Interviewer: The target is a YtkA-like domain-containing protein, with this sequence: MARPMDVEITLMDGTKAFIPQDVFNRGNIPEKPEAVIGNAVKGSGSPVFRVNTSADMNGEWEFVVAQNILKFKVTYK

The starting antibody Fv, numbered sequentially along each chain, is: VH: QVQLVQSGAEVKKPGASVKVSCKAFGYTSKENVTHWVRQAPGQGLEWVGWINLDDGLTNYAQKFQGRVTMTRDTSISTAYMELSRLRSDDTAVYYCARPESFLRGFAIWGQGTMVTVSS VL: DIQMTQSPSSVSASVGDRVTIACRASESVYNILNWYQQRPGKAPQLLIYAATNLQSGVPSRFSGSGSGTDFTLTINSLQPEDFATYYCQQTFSGQGTFGGGTKLEIK

The predicted pose of the binder on its target:
């Protein structure tokens, strides 16, 4: 079982959101957040991410363009 | 509703520094980022930078890199902007502003702080 | 840096007119483009975010359109209180660049 984690992104405008963990376990194959996000920014993965304003996914949903991600932070639970 | 209250007007000599404060009143759980925008008399809006109050991360306009420092005091919900080596063309109203949520524009603005730099 | 060019720099119009203000980015900012109104002596007020979304409390006579590099703010049926300066702004690139502004004068 993959260890639970929060993946927080900071957008270029300084605002923050969270990528759901299941994005990094597609097809039941665990993937490292840095690989998934890195490929998206380079244009070899998904061009967008569905994100939530809250780590528990109880906030608002939106899609963000991968190139708008300034940084990300992984926190294991 | 969040309200931003800024420190009072400042008169400075060239070469000095100024530190403007921006205190947030009310609560918003969505975003804790503060942007700074200035406007010289009769001129347009000029973005200075932002600070995220949660972690202290900053991002400055290229023009101000090396002269501006943004800090925060989370215990009093206050952001600060310090501009050093002042010159006469730094005379402007300095605004703080905040988005309501991610990927939104600046919905919440302070009243502005006039900074005058003169000999 | 992304350059933001507004046109015209000023416009005179009558109450009831339809006014359009253009904003062009030097490279794509996708839809991450905001519009502000600033009345004399006051702080700016957000009108439109993400190119097309009307901010809460803003009259429906305001609308935004465009994506990529070319954006337009439209005011349908101009009112006396719309006398102000209007700014576009991109926040895509990490440099929150404003356009030069458009002063709207009522005839």
């Amino acid at each position: 079982m993959a260890r639970p984690m929060d993946v927080e992104i900071t957008l270029m405008d300084g605002t923050k959101a969270f990528i759901p963990q299941d994005v990094f376990n597609r097809g039941n194959i665990p993937e490292k957040p840095e690989a998934v996000i890195g490929n998206a920014v380079k244009g070899s993965g998904s061009p967008v991410f569905r994100v939530n304003t809250s780590a528990d996914m109880n906030g608002e949903w939106e899609f963000v363009v991968a190139q708008n991600i300034l940084k990300f932070k992984v926190t294991y639970k | 509703q969040v309200q931003l209250v800024q420190s009072g007007a400042e008169v400075k000599k060239p070469g000095a520094s100024v530190k403007v404060s921006c205190k947030a009143f009310g609560y918003t759980s969505k975003e804790n980022v503060t942007h700074w925008v200035r406007q010289a008399p009769g001129q347009g809006l000029e973005w200075v930078g932002w600070i995220n109050l949660d972690d202290g991360l900053t991002n400055y306009a290229q023009k101000f890199q090396g002269r501006v420092t943004m800090t925060r005091d989370t215990s009093i919900s206050t952001a600060y902007m310090e501009l050093s080596r002042l010159r006469s063309d730094d005379t402007a109203v300095y605004y703080c502003a905040r988005p309501e949520s991610f990927l939104r524009g600046f919905a919440i603005w302070g009243q502005g702080t006039m900074v005058t730099v003169s000999s | 840096d992304i350059q933001m060019t507004q046109s015209p720099s000023s416009v005179s119009a009558s109450v009831g007119d339809r006014v359009t203000i253009a904003c062009r980015a030097s490279e794509s900012v996708y839809n991450i483009l905001n519009w502000y109104q600033q009345r004399p002596g006051k702080a700016p007020q957000l009108l439109i975010y993400a190119a097309t979304n009307l901010q809460s409390g803003v009259p429906s006579r305001f609308s935004g359109s465009g994506s990529g590099t070319d954006f337009t703010l439209t005011i349908n049926s101009l009112q006396p209180e719309d006398f102000a300066t209007y700014y576009c702004q991109q926040t895509f690139s990490g440099q929150g660049t404003f356009g030069g502004g458009t002063k709207l004068e009522i005839k």

Designer: Every structure and every change in binding discussed here is a computed prediction, unconfirmed by measurement.

Interviewer: The first trial is VH S101Q, in CDR-H3. What does the serine touch, and how does glutamine compare?

Designer: VH Ser101 only grazes the target's Thr15, Thr53 and Glu60. Glutamine is inferior by the score, so the starting design remains the parent, the best design so far. The variant has no reliable pose, and I can only guess that the longer side chain is hard to accommodate.

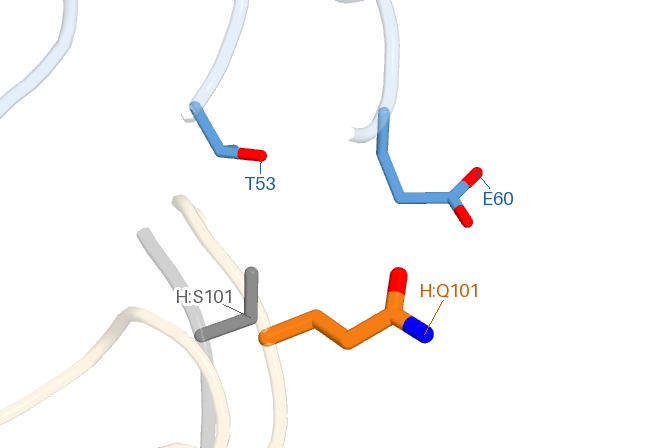
VH S101Q is shown near target Thr53 and Glu60, with the old side chain gray, the new one orange and target residues blue, as in every close-up. These views use one predicted model apiece and draw its polar contacts as dashes; the description keeps to bonds found in a majority of the models.

Interviewer: What about VH R104Y, in the same loop?

Designer: VH Arg104 forms a salt bridge with the target's Glu62. By the score, tyrosine is far inferior, and arginine stays. The new contacts cannot be assigned with confidence, but a neutral ring cannot supply the positive charge that pairs with glutamate, which probably accounts for the loss.

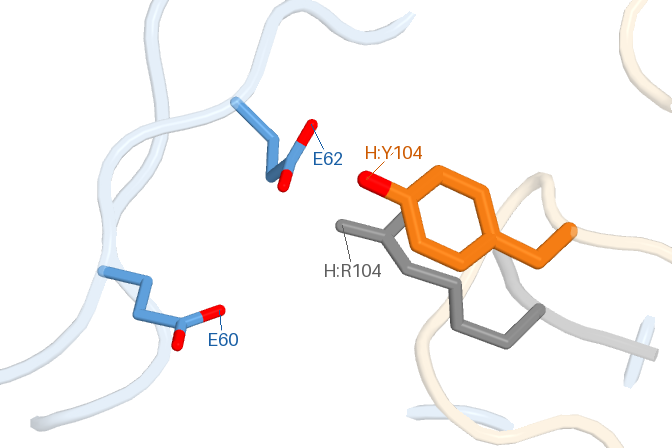
VH R104Y is shown with target Glu60 and Glu62.

Interviewer: How does VH W50P fare in CDR-H2?

Designer: VH Trp50 hydrogen-bonds to the backbone of target Met12 and lies against Asp13, Gly14 and Leu70. The proline variant is far inferior to the parent and is dropped. Its placement on the target is uncertain. Proline has neither the broad surface of an indole nor its hydrogen-bond donor, and it may also distort the binder's backbone.

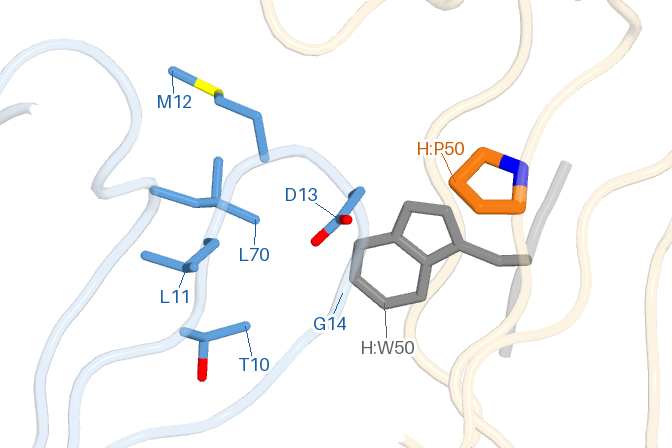
VH W50P is shown with target Thr10, Leu11, Met12, Asp13, Gly14 and Leu70.

Interviewer: On the other chain, what happens with VL Y30R?

Designer: VL Tyr30, in CDR-L1, rests against the target's Val65. Arginine comes out far inferior by the score, leaving the parent unchanged. No dependable pose emerges, but a flexible, charged side chain is plausibly a poor substitute for an aromatic ring beside a hydrophobic valine.

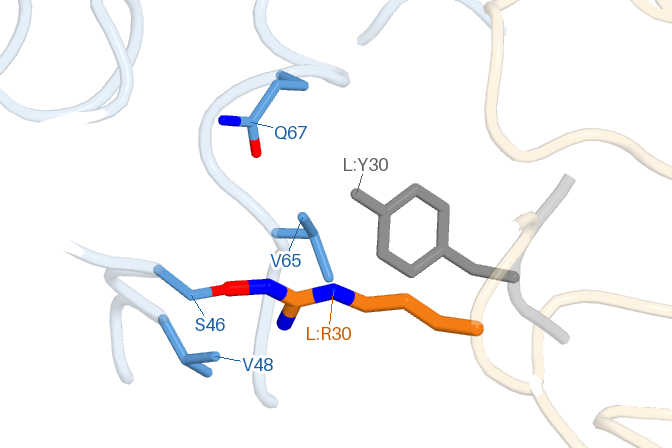
VL Y30R is shown with target Ser46, Val48, Val65 and Gln67.

Interviewer: Back in CDR-H3, what does VH R104D do?

Designer: It removes the arginine that pairs with target Glu62. The result is far inferior by the score, so it is not kept. Without a trustworthy pose, I infer that the salt bridge is lost and the two acids may repel. Since neutral tyrosine also fares badly, repulsion need not be the main cause.

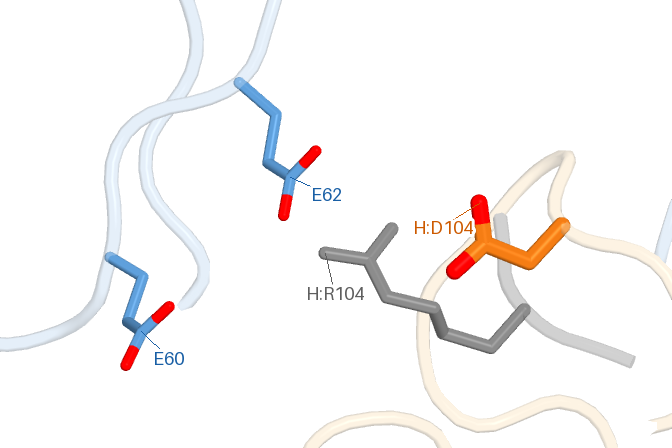
VH R104D is shown beside target Glu60 and Glu62.

Interviewer: And VH W50T?

Designer: This again replaces the tryptophan that reaches the target's Met12 backbone and covers Asp13, Gly14 and Leu70. Threonine is far inferior by the score, and tryptophan stays. The complex cannot be modelled confidently. Threonine lacks proline's backbone restriction, so the likeliest shared explanation is the missing indole, with its packing and its hydrogen bond.

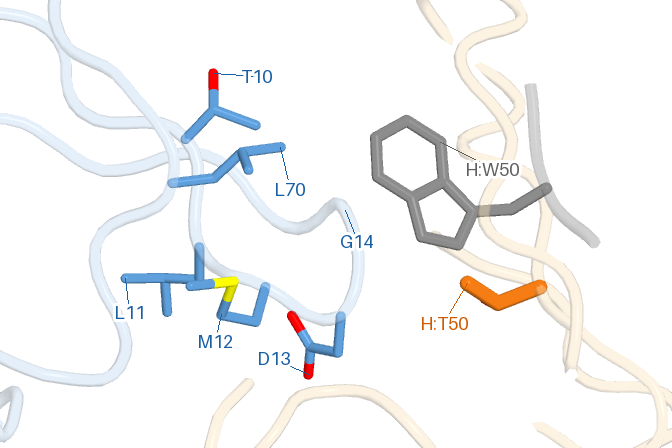
VH W50T is shown with the target stretch from Thr10 to Gly14, plus Leu70.

Interviewer: How does VL I32V compare with the parent?

Designer: VL Ile32, in CDR-L1, makes only glancing contact with target Asn68. The two designs are about level by the score, and the parent keeps isoleucine. Valine brushes the same asparagine, suggesting that the extra carbon of isoleucine contributes little here.

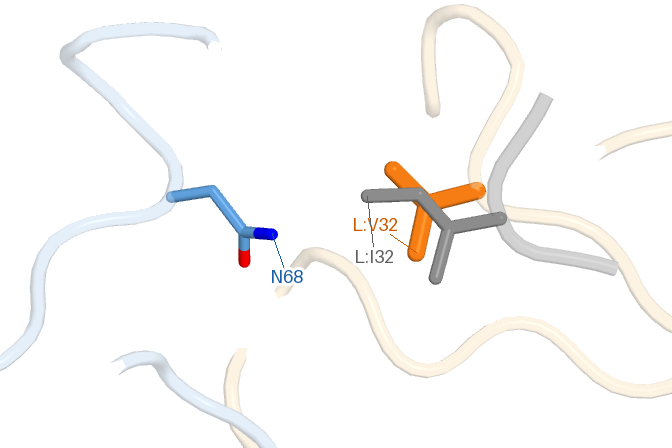
VL I32V is shown next to target Asn68.

Interviewer: What is the result of VH V33N, in CDR-H1?

Designer: VH Val33 sits against the target's Gly14. Asparagine proves far inferior by the score and is set aside. Its contacts are uncertain. Glycine has no side chain, so a partner packs directly against the backbone, and such a close fit may suit a compact, nonpolar valine much better than a polar amide.

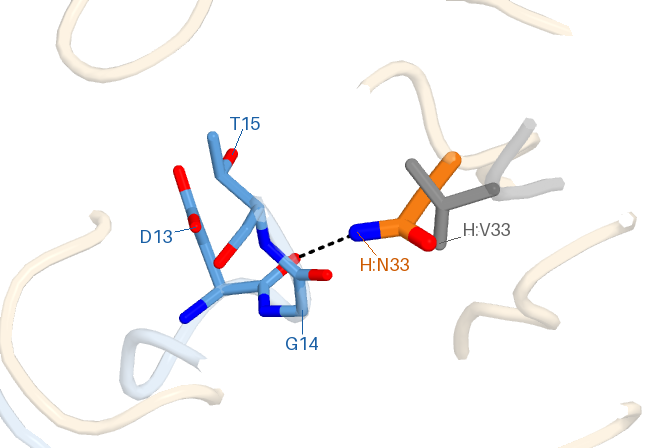
VH V33N is shown with target Asp13, Gly14 and Thr15.

Interviewer: Nearby in that loop, what about VH E31Q?

Designer: VH Glu31 contacts target Thr15 and hydrogen-bonds to the backbone of Lys16. Glutamine is superior by the score, and this variant becomes the parent. It makes the same contacts, so they do not explain the gain. Possibly a neutral amide costs less to withdraw from water than a charged carboxylate does.

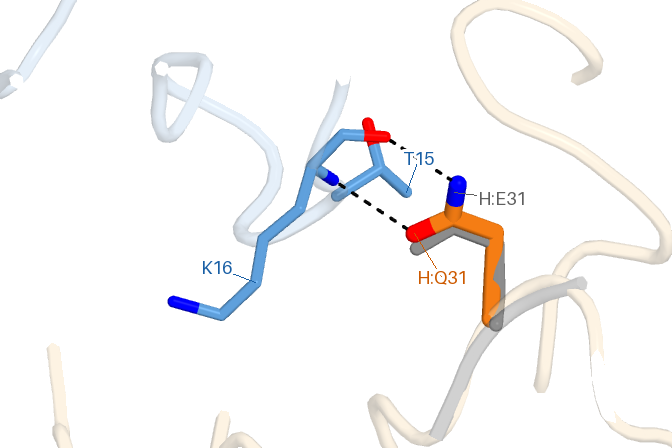
VH E31Q is shown with target Thr15 and Lys16.

Interviewer: With that carried forward, how does VL Y30N do?

Designer: In this parent, VL Tyr30 lies against target Ser46 and Val65 and hydrogen-bonds to the serine. The replacement is inferior by the score, so tyrosine remains. Asparagine scarcely reaches Val65 and loses Ser46, while VH Leu103 gains a backbone hydrogen bond to target Asp13. That bond apparently does not make up for the lost ring.

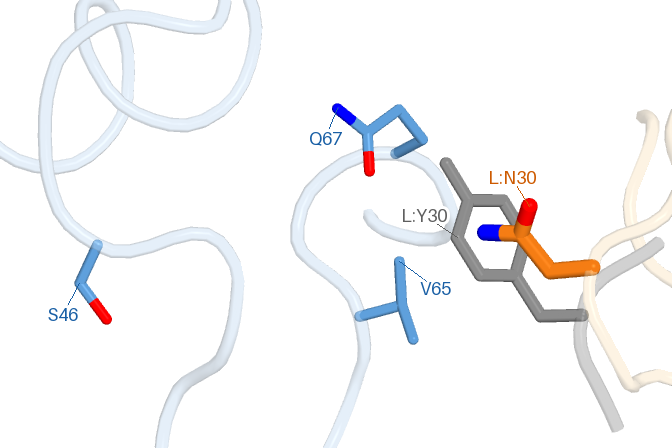
VL Y30N is shown with target Ser46, Val65 and Gln67.

Interviewer: What happens with VH F102I, in CDR-H3?

Designer: VH Phe102 covers a broad target patch made of Leu11, Thr15, Ala17, Val51, Thr53, Glu62 and Val64. By the score, isoleucine is far superior, making VH E31Q/F102I the new parent. It keeps those contacts except Val51 and Val64. Next door, VH Leu103 shifts its packing from target Leu11 to Glu62. The contacts alone do not explain so large a gain, but a smaller, branched side chain may settle against these strands with less strain. Touching more residues does not necessarily mean fitting better.

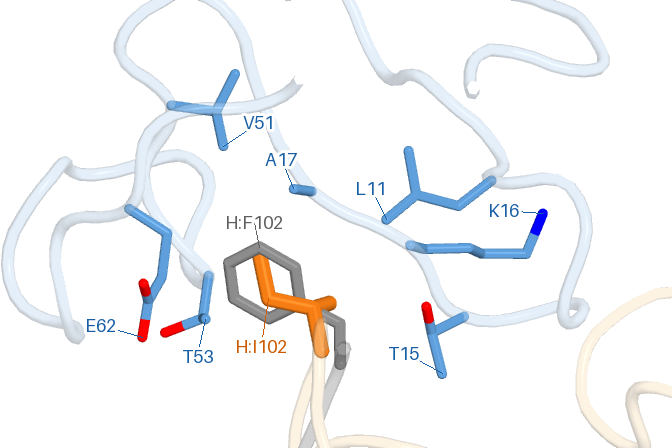
VH F102I is shown with target Leu11, Thr15, Lys16, Ala17, Val51, Thr53 and Glu62.

Interviewer: On that parent, what does VL Y30W give?

Designer: Here VL Tyr30 leans on target Val65. Tryptophan is roughly equivalent by the score, so the parent stands. The indole rests on the same valine. Taken with arginine and asparagine, this suggests that the position benefits from an aromatic face, while a larger ring adds nothing evident.

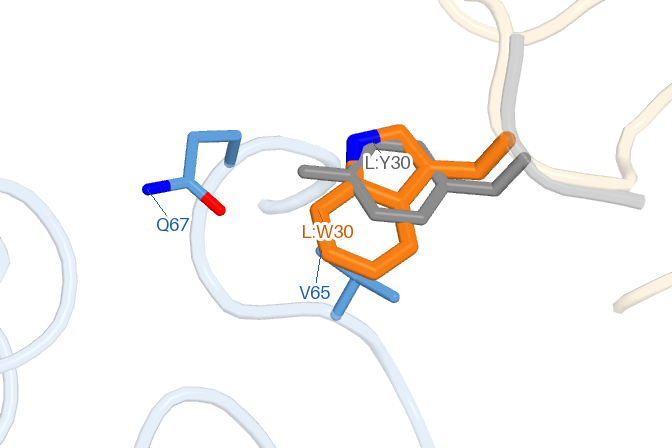
VL Y30W is shown with target Val65 and Gln67.

Interviewer: How about VH K30P, in CDR-H1?

Designer: VH Lys30 forms a salt bridge with target Glu60 in the starting design, but has no persistent target contact in the current parent. The score is essentially unchanged with proline, and lysine is retained. Proline makes no lasting contact either, so that early salt bridge seems dispensable by this stage.

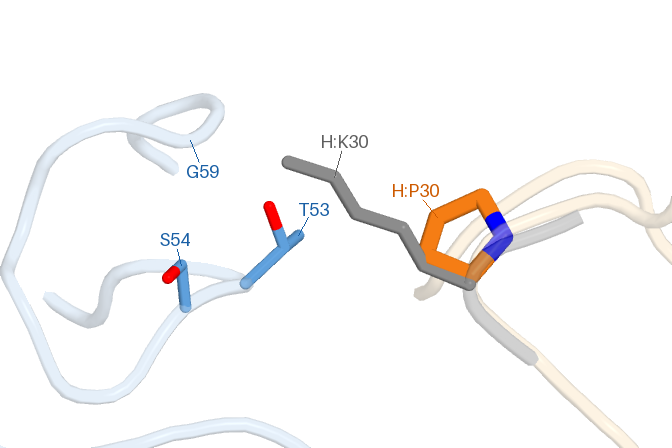
VH K30P is shown near target Thr53, Ser54 and Gly59.

Interviewer: Moving to CDR-L3, what does VL F92A do?

Designer: VL Phe92 lies against Gln67 and Asn68, in a helical part of the target. Alanine is on a par with it by the score and is not adopted. The ring's packing is gone, but VL Ala92 hydrogen-bonds through its backbone to Asn68, and VL Tyr30 picks up contact with Gln67. A backbone bond needs no particular side chain, and the tyrosine may partly cover for the missing ring.

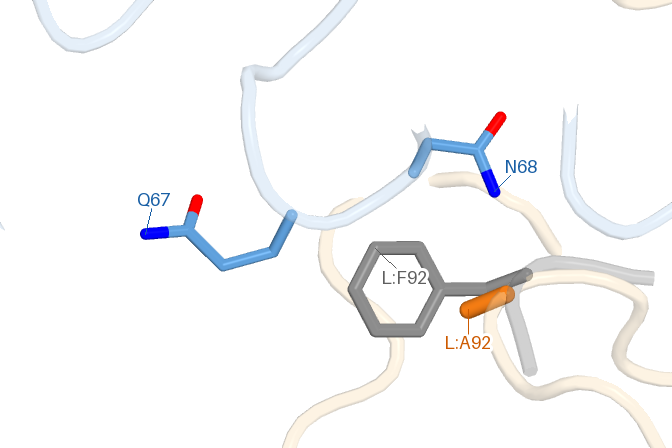
VL F92A is shown with target Gln67 and Asn68.

Interviewer: What about VH V33Y?

Designer: VH Val33 still sits against target Gly14. The tyrosine variant is far inferior by the score, and valine stays. There is no reliable pose, though so large a ring would probably crowd the target's backbone. With the asparagine result, this points to a site that needs something both small and nonpolar.

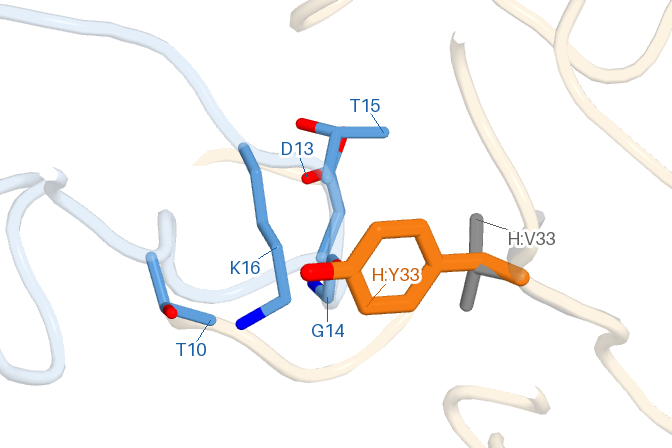
VH V33Y is laid onto the parent's pose, with target Thr10, Asp13, Gly14, Thr15 and Lys16.

Interviewer: How does VL G96L, in CDR-L3, compare?

Designer: VL Gly96 has no consistent contact with the target. Leucine is superior by the score and joins the two VH replacements in the parent. Its side chain packs against target Asp13, a loop residue also contacted by VH His35 and Trp50. The likely benefit is that leucine fills space that glycine leaves empty, extending an existing contact patch.

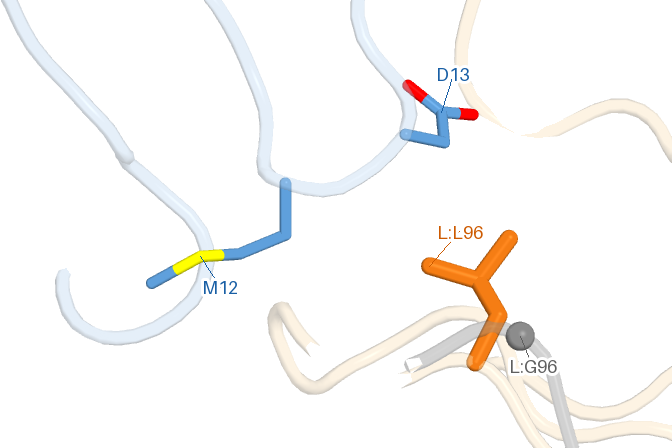
VL G96L is shown with target Met12 and Asp13.

Interviewer: And VH L103T, in CDR-H3?

Designer: VH Leu103 rests against target Glu62. Threonine is neither superior nor inferior by the score, so leucine stays. The threonine hydrogen-bonds to Glu62, and VH Val33 gains contact with target Thr15. Trading packing for a hydrogen bond appears to be an even exchange, perhaps because both polar partners must give up bonds to water.

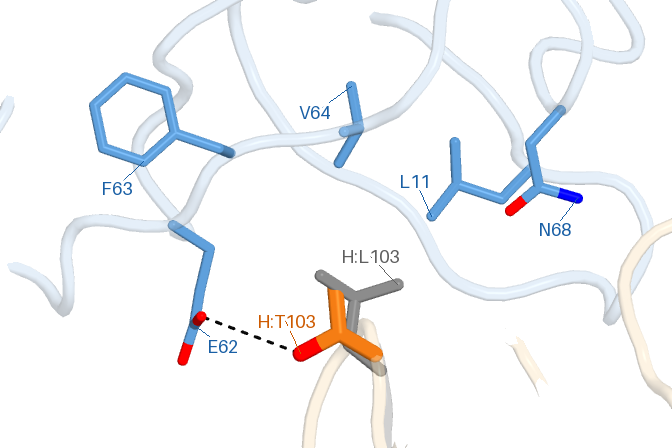
VH L103T is shown with target Leu11, Glu62, Phe63, Val64 and Asn68.

Interviewer: Which design ranks highest overall?

Designer: The one combining VH E31Q/F102I with VL G96L. It is far superior to the start by the score, and its interface is predicted with confidence. Its sequence is: VH: QVQLVQSGAEVKKPGASVKVSCKAFGYTSKQNVTHWVRQAPGQGLEWVGWINLDDGLTNYAQKFQGRVTMTRDTSISTAYMELSRLRSDDTAVYYCARPESILRGFAIWGQGTMVTVSS VL: DIQMTQSPSSVSASVGDRVTIACRASESVYNILNWYQQRPGKAPQLLIYAATNLQSGVPSRFSGSGSGTDFTLTINSLQPEDFATYYCQQTFSGQLTFGGGTKLEIK

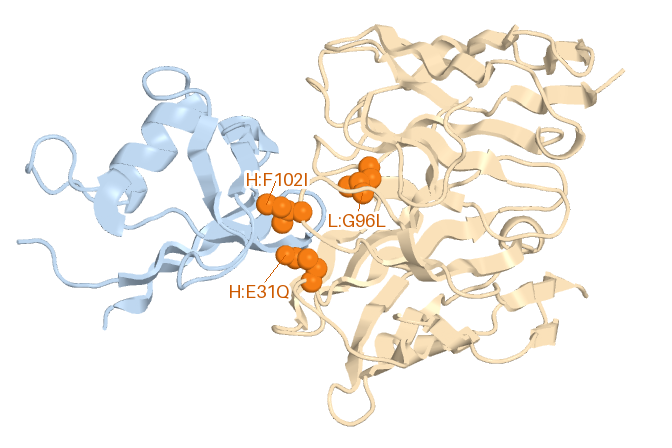
The whole final complex is shown with the target pale blue, the binder pale orange and the side chains of VH E31Q/F102I and VL G96L as orange spheres.

Interviewer: So what does this target want from a binder?

Designer: The predictions favor a close fit along the target stretch from Met12 to Lys16, much of it recognized through backbone atoms. VH Trp50, His35, Asn52 and Gln31 hydrogen-bond to the backbone of target Met12, Asp13, Gly14 and Lys16, respectively, and VH Asp55 forms a salt bridge with that lysine. VH His35, Asn52 and Asp55 are never replaced, so their importance rests on the modelled contacts alone.

The positions that appear to carry the interface call for a broad indole at VH 50, a compact nonpolar side chain at VH 33 against target Gly14, a positive charge at VH 104 for target Glu62, and an aromatic ring at VL 30 over target Val65. Around them, predicted binding improves most with isoleucine in place of phenylalanine at VH 102, and also with neutral glutamine at VH 31 and leucine at VL 96. VH 30, VH 103, VL 32 and VL 92 each tolerate the one replacement tried.

The predictions argue against shrinking VH Trp50, neutralizing or reversing the charge of VH Arg104, making VH Val33 polar or bulky, lengthening VH Ser101 to glutamine, and exchanging the ring of VL Tyr30 for a charged or small polar side chain.